# Minibinder design against a DUF2141 protein

The target is a DUF2141 domain-containing protein from Sphingomonadales.

Target sequence: MTITIAGLRNDKGVVQYCAAPRGSAFPDCEGTGVISGSVPISGQSATITLPRLANGEWAIAVFHDRNANGELDTFAGIPREGYGFSRNPGFRPRAPRFDEAVIELAGNANIDIRMRYLF

Starting binder: DSFDEALVLRMIRRLFFKYRRRIERLIRLAPEYARDLEETLMRAQRELFRRVGRAESREEARKAFREMREAMDAFLNETEEDIRAELERRRRRQ

Backbone model:
């Protein structure tokens, strides 16, 4: 799986990512089978390569970690940094459900994620 | 640096009364978001109270209020845009 991240505001810090299988606590990105990590930013984009994901259903979450501390800066669960999800769901005043971000992986896949910044 | 707990509590209640009124208007437009909006308001109030209670200076308390207002304003502005766009899409189908 190759994930292309677009719409980053700047190249400070890194992009943190989470690939969560069905049955996980998405978007909490915890539990068995969750794959997480970070990638550098080049210009206003980043690329994530996950060559060994099992076939099946996955949801992808990313955030722009400007200070590279590994945590999404929030207030009361409201993101204060850029974030994005697979399938680019529209904004809702809640976290996306797994089914709103789910992709079906069968072999190789190319996923485009567009970053959102609330402010 | 001293904090009058009663004054701080009144400031928090006053600020969140304004957000509650805005959220009530948004719920009338999109009742399906009532629980999510009310939970966000409650979390924001609790987190602001916690951060101000842990503040070691007046500046830290002011920062917590500023960050809460920035986050809530951005969240509610984006929510309102989403609601109005959905209402416009529904009218176009008629």
């Amino acid at each position: 799986m190759t994930i292309t991240i677009a719409g980053l505001r700047n190249d400070k810090g890194v992009v943190q990512y989470c690939a969560a299988p069905r049955g996980s606590a998405f978007p909490d990105c915890e539990g068995t089978g969750v794959i997480s990590g970070s990638v550098p930013i080049s210009g206003q984009s980043a690329t994530i390569t996950l060559p060994r994901l099992a076939n099946g259903e996955w949801a992808i979450a990313v955030f722009h970690d400007r200070n590279a501390n590994g945590e999404l800066d929030t207030f009361a669960g409201i993101p204060r940094e850029g974030y994005g999800f697979s399938r680019n769901p529209g904004f809702r005043p809640r976290a996306p459900r797994f089914d709103e971000a789910v992709i079906e992986l069968a072999g190789n896949a190319n996923i485009d994620i567009r970053m959102r910044y609330l402010f | 640096d001293s904090f009058d707990e009663a004054l701080v509590l009144r400031m928090i209640r006053r600020l969140f009364f304004k957000y509650r009124r805005r959220i009530e208007r948004l719920i009338r437009l999109a009742p399906e978001y009532a629980r999510d909006l009310e939970e966000t308001l409650m979390r924001a109030q609790r987190e602001l109270f916690r951060r101000v209670g842990r503040a070691e200076s007046r500046e830290e308390a002011r920062k917590a209020f500023r960050e809460m207002r920035e986050a809530m304003d951005a969240f509610l502005n984006e929510t309102e845009e989403d609601i109005r766009a959905e209402l416009e899409r529904r009218r176009r189908r008629q």

All structures and effects on binding described here are computed and have not been tested experimentally.

## 1. R51K, M68A

In terms of predicted binding, R51K with M68A is a large step backward from the starting design. Binder R51 (helix 2) and M68 (helix 3) originally rest against target F75, and R51 hydrogen-bonds to the target's T74 backbone. The variant cannot be placed reliably; alanine may leave the aromatic ring too exposed.

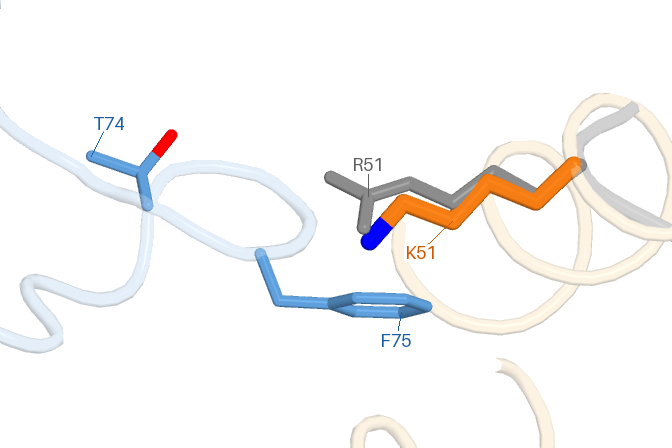
R51K overlaid on the earlier pose near target T74 and F75, with the old side chain gray, the new one orange and target residues blue. Each close-up shows one of several predicted models, with close polar atoms joined by dashes; the text follows the consensus of the predictions, so the two can differ.

## 2. R43V, E47Q, M72L

The R43V/E47Q/M72L variant is predicted to be detrimental. Binder R43 and E47, on helix 2, both lose hydrogen bonds to the target's A76 backbone, which may have held the helix in register. The binder shifts: V43 meets target R94, L72 only grazes target P93, and binder Y33 and L37 leave that proline.

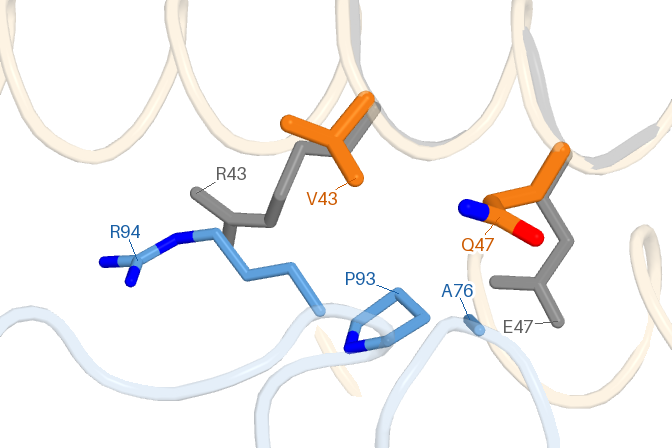
E47Q and R43V near target A76, P93 and R94, with the old binder overlaid on the new pose.

## 3. Y33W, D36I

With Y33W and D36I, the modeled complex forms far less readily. Binder Y33, in a loop, lies against target P93, and D36, on helix 2, against target R94. No dependable pose emerges. Tryptophan adds bulk and isoleucine removes a negative charge beside an arginine; either could be responsible.

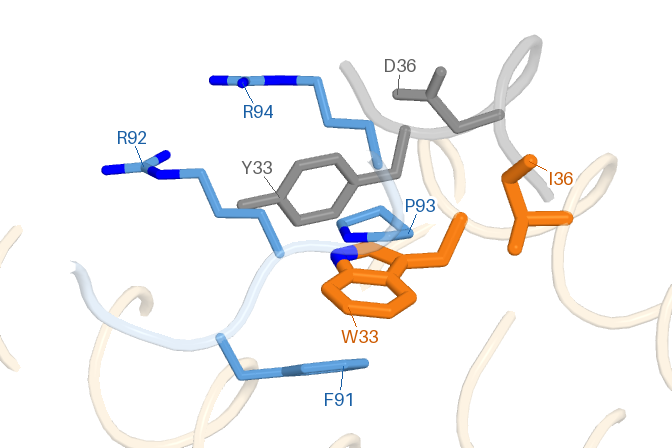
Y33W and D36I beside target F91, R92, P93 and R94.

## 4. D36G, F65I

For D36G with F65I, the predicted verdict is a heavy loss. Glycine removes the binder side chain that meets target R94 and may loosen helix 2. Binder F65 has no consistent target contact, so replacing it might affect the fold instead. The variant's placement is too uncertain to tell.

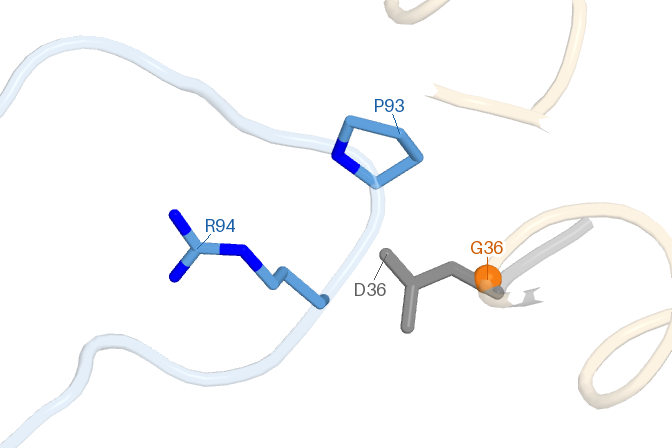
D36G overlaid on the earlier pose near target P93 and R94.

## 5. L48M, M68W, A71L

The L48M/M68W/A71L variant is expected to bind much less strongly than the starting design. All three binder positions border target F75, L48 only loosely, and A71 also touches target I78. The model finds no convincing arrangement, perhaps because tryptophan and leucine crowd the space these target side chains need.

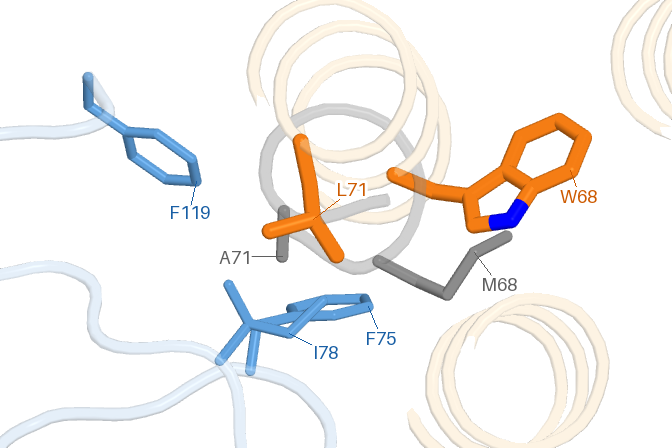
A71L and M68W around target F75, I78 and F119.

## 6. E67L, A71S, E78Q

For predicted binding, E67L with A71S and E78Q is a large improvement, and this variant becomes the best design so far. All three sit on binder helix 3. L67 trades a salt bridge with target R80 for nonpolar contact with target F75, while still touching R80. S71 stays small enough to fit against target F75 and I78 and adds a hydrogen bond to R80. Q78 remains against target F91 and L118 without the salt bridge to target R116.

Binder R51 also loses its hydrogen bond to target T74. Better cover of the ring and the serine's new bond plausibly outweigh these losses, but no single mutation can be credited.

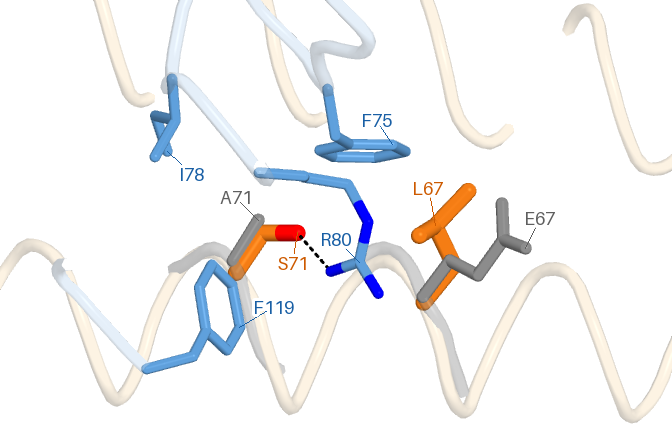
A71S and E67L with target F75, I78, R80 and F119.

## 7. A44G, L48F

The computed verdict on the A44G/L48F variant is unfavorable. Before and after, both helix 2 positions merely brush target F75, with binder position 44 also skimming target A76. The contacts do not explain the decline, though glycine may destabilize the helix.

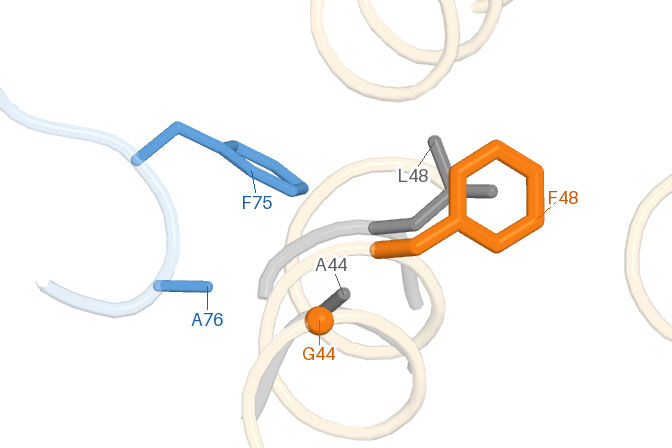
A44G and L48F near target F75 and A76.

## 8. E47M, L67F, Q78R

After E47M, L67F and Q78R, the complex is predicted to form much less readily. Binder M47 cannot hydrogen-bond to target A76 as the glutamate did, and F67 keeps target R80 but loses target F75. Binder R78 leaves target F91 and reaches the target's Y117 backbone, bringing its positive charge close to target R116, where repulsion is likely.

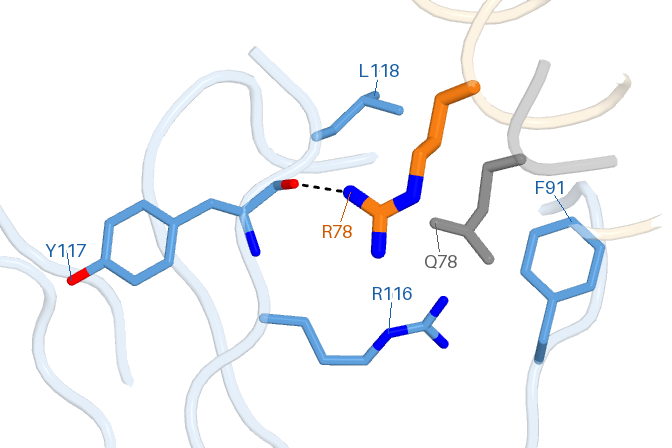
Q78R among target F91, R116, Y117 and L118.

## 9. D36Y, L37I

D36Y with L37I comes out as a large predicted loss. Both original helix 2 residues touch target P93, and D36 also meets target R94. The variant has no trustworthy pose. A bulky ring and a side chain branched near the backbone may fit poorly around the proline.

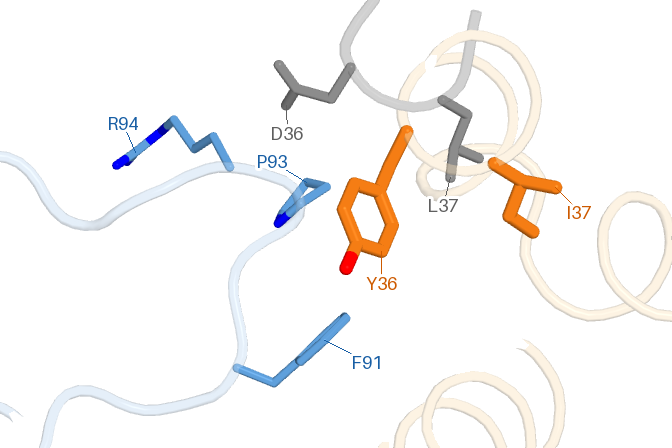
D36Y and L37I near target F91, P93 and R94.

## 10. L67I, E70Q, M72W

In the model, the L67I/E70Q/M72W variant binds far less strongly than the best design so far. On helix 3, I67 keeps the leucine's partners and W72 gains contact with target F75 and I78. Neutral Q70, however, loses the salt bridge to target R80. That loss is a plausible cause, although the tryptophan could also strain the binder.

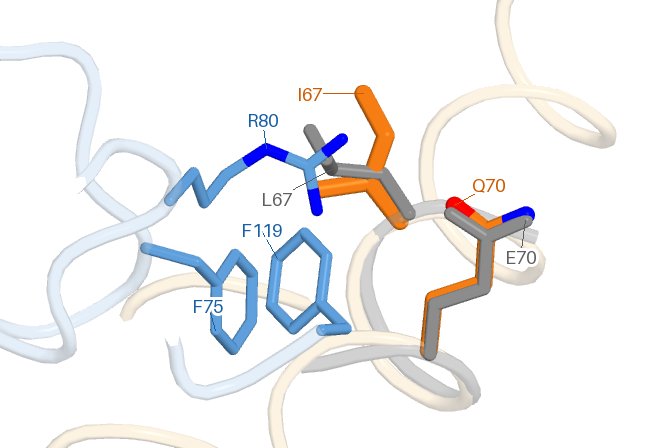
L67I and E70Q beside target F75, R80 and F119.

## 11. E47L, S71V, Q78M

In terms of expected binding, E47L with S71V and Q78M is a major step backward. All three replace polar binder side chains with nonpolar ones, ruling out the hydrogen bonds from E47 to target A76 and from S71 to target R80. The pose is unresolved, so blaming those bonds remains an inference.

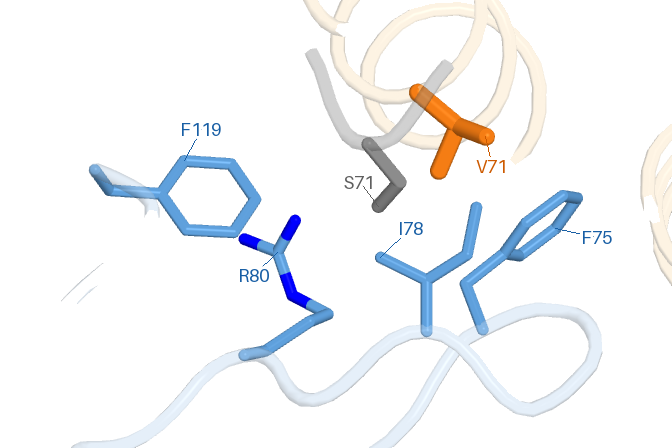
S71V overlaid on the earlier pose among target F75, I78, R80 and F119.

## 12. A44L, E70M

The A44L/E70M variant is judged highly detrimental to predicted binding. Leucine adds bulk where binder A44 lies just beside target F75 and A76, and methionine cannot replace binder E70's salt bridge to target R80. Either crowding or the missing charge could explain why no reliable complex appears.

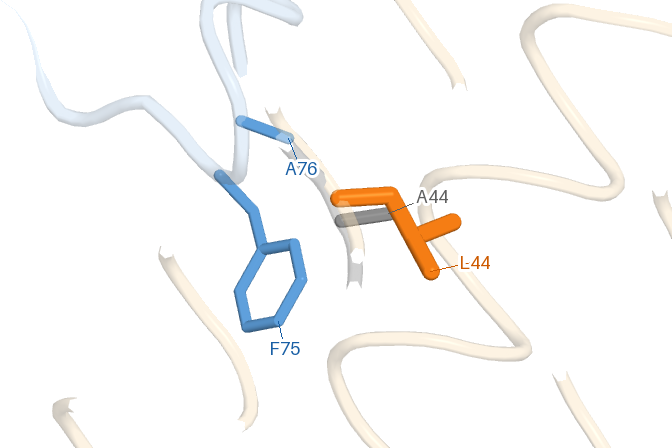
A44L next to target F75 and A76.

## 13. Y33V, E47M, R51G

With Y33V, E47M and R51G, the computed complex forms far less readily. Binder V33 still touches target P93, but M47 loses the hydrogen bond to target A76, and G51 no longer reaches target F75. Farther away, binder F75 and Q78 both lose target F91. Both aromatic anchors on the target seem less well held.

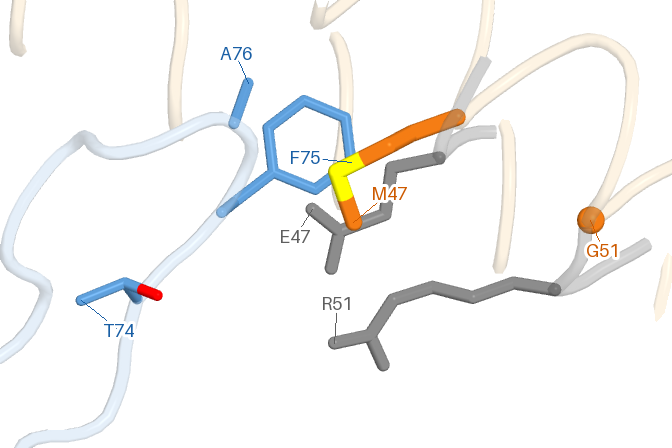
E47M and R51G near target T74, F75 and A76.

## 14. R51K, D82S

R51K with D82S yields a predicted gain and is carried forward as the best design so far. Binder K51 lies against target F75 as the arginine did. On helix 3, S82 replaces the aspartate's simple contact with target F91 with a hydrogen bond to its backbone, a possible source of the gain. Lysine's acceptance here points toward M68A as the problem in variant 1, although the surrounding sequence differs.

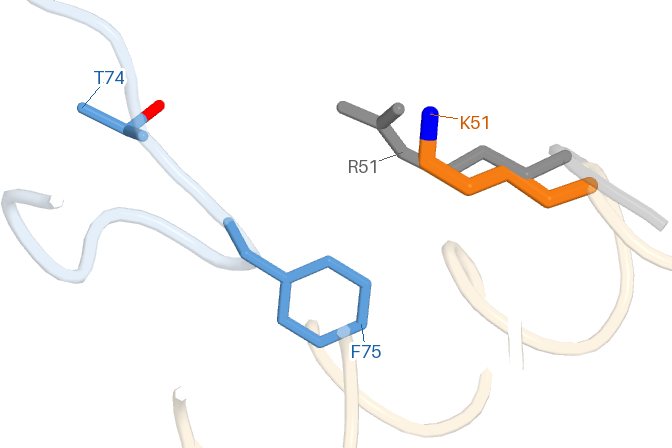
R51K beside target T74 and F75.

## 15. D36S, L37F, K51R

The D36S/L37F/K51R variant appears, by prediction, to bind less strongly than the best design so far. Binder F37 and R51 keep their respective partners, target P93 and F75, while the shorter, neutral S36 hardly reaches target R94. That weakened contact may matter, but reversing the lysine mutation could also contribute.

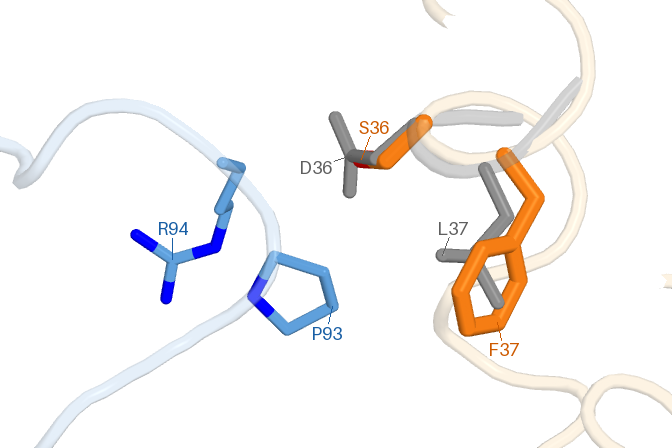
D36S and L37F near target P93 and R94.

## 16. L37N, L67K, S82D

For modeled binding, L37N with L67K and S82D is a large setback. The binder loses the leucines facing target P93 and F75 and the serine that bonds to target F91. Its position on the target becomes uncertain. Asparagine probably suits the nonpolar proline poorly, and lysine may be repelled by target R80.

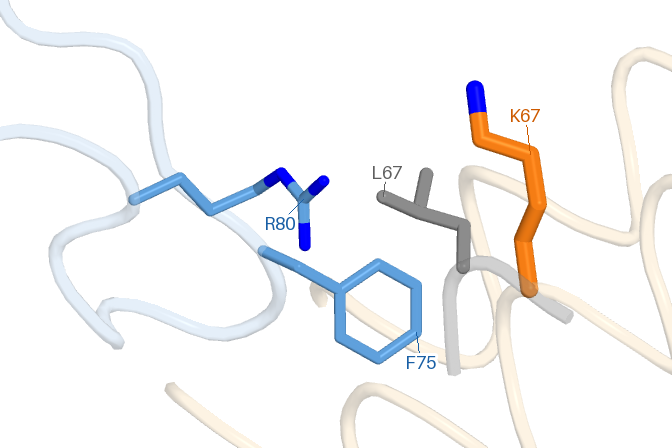
L67K overlaid on the earlier pose near target F75 and R80.

## 17. E47G, L67K, A74F

The predicted verdict on the E47G/L67K/A74F variant is strongly unfavorable. Binder G47 loses target F75 and A76. Binder K67 forms a salt bridge with target D73 but sits near the like-charged target R80, and binder F74 keeps target F119 while losing L118. The pose shifts and binder E70's salt bridge to R80 breaks; new bridges from binder D36 to target R92 and R94 apparently do not compensate.

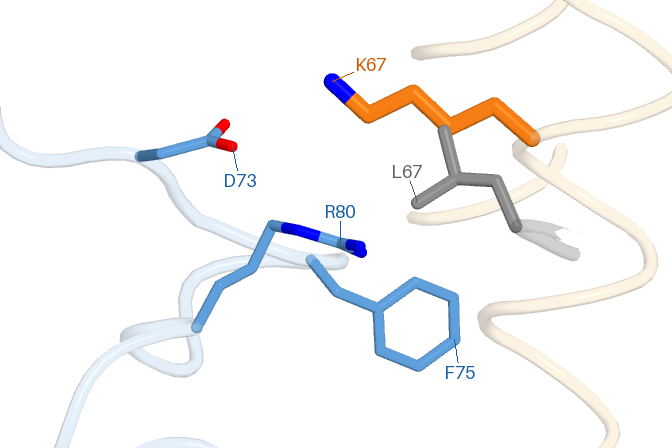
L67K with target D73, F75 and R80.

## 18. Y33D, T79W

With Y33D and T79W, the complex is predicted to form about as readily, and the mutations are not kept. Both binder positions retain target P93. Binder D33 turns the tyrosine's contact with target R92 into a salt bridge, and binder D36 gains one with target R94, but S82 loses its hydrogen bond to target F91. These changes may cancel out.

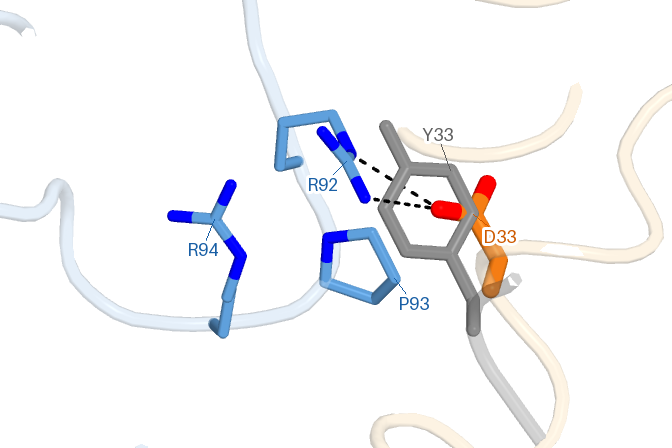
Y33D beside target R92, P93 and R94.

## Final design

The best design overall is variant 14, carrying R51K, E67L, A71S, E78Q and D82S. It has a confidently modeled interface and is predicted to bind far better than the starting design.

Final sequence: DSFDEALVLRMIRRLFFKYRRRIERLIRLAPEYARDLEETLMRAQRELFRKVGRAESREEARKAFRLMRESMDAFLNQTEESIRAELERRRRRQ

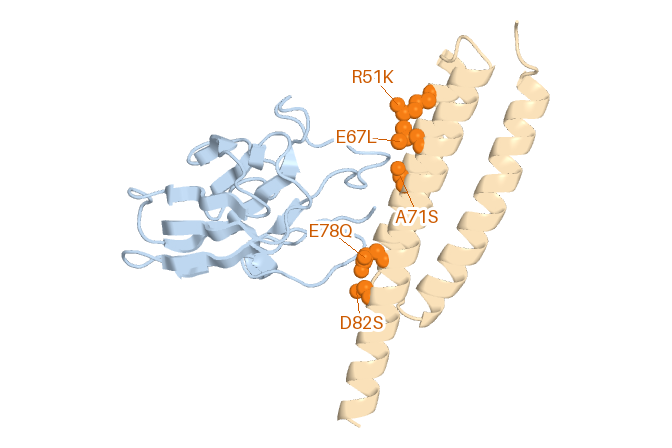
The final complex, with the target pale blue, the binder pale orange and the side chains that differ from the start as orange spheres.

## What the predictions favor

The predictions favor close nonpolar contact with the target's loops, supported by well-placed polar bonds. Because mutations were always combined, individual preferences are inferences.

Around target F75, the favored binder has L67, M68 and the long side chains of E47 and K51, with E47 also bonding to the target's A76 backbone. Binder T40 and R43 cover target I78 and A76. Target R80 is best served by an acid at binder position 70 and a small hydrogen-bonding serine at 71.

Target P93 is cradled by binder Y33, L37, F75 and T79, with D36 beside target R94; aspartate at 33 and tryptophan at 79 are tolerated together. Target F91 meets binder F75, a neutral Q78 and the hydroxyl of S82, while the small binder A74 fits against target L118 and F119.

The predictions argue against positive charge at binder positions 67 and 78, near target arginines, and against added bulk at 44, 68 or 71 beyond serine. Every variant that replaces binder D36, E47 or E70 also fares worse, even when new contacts form elsewhere.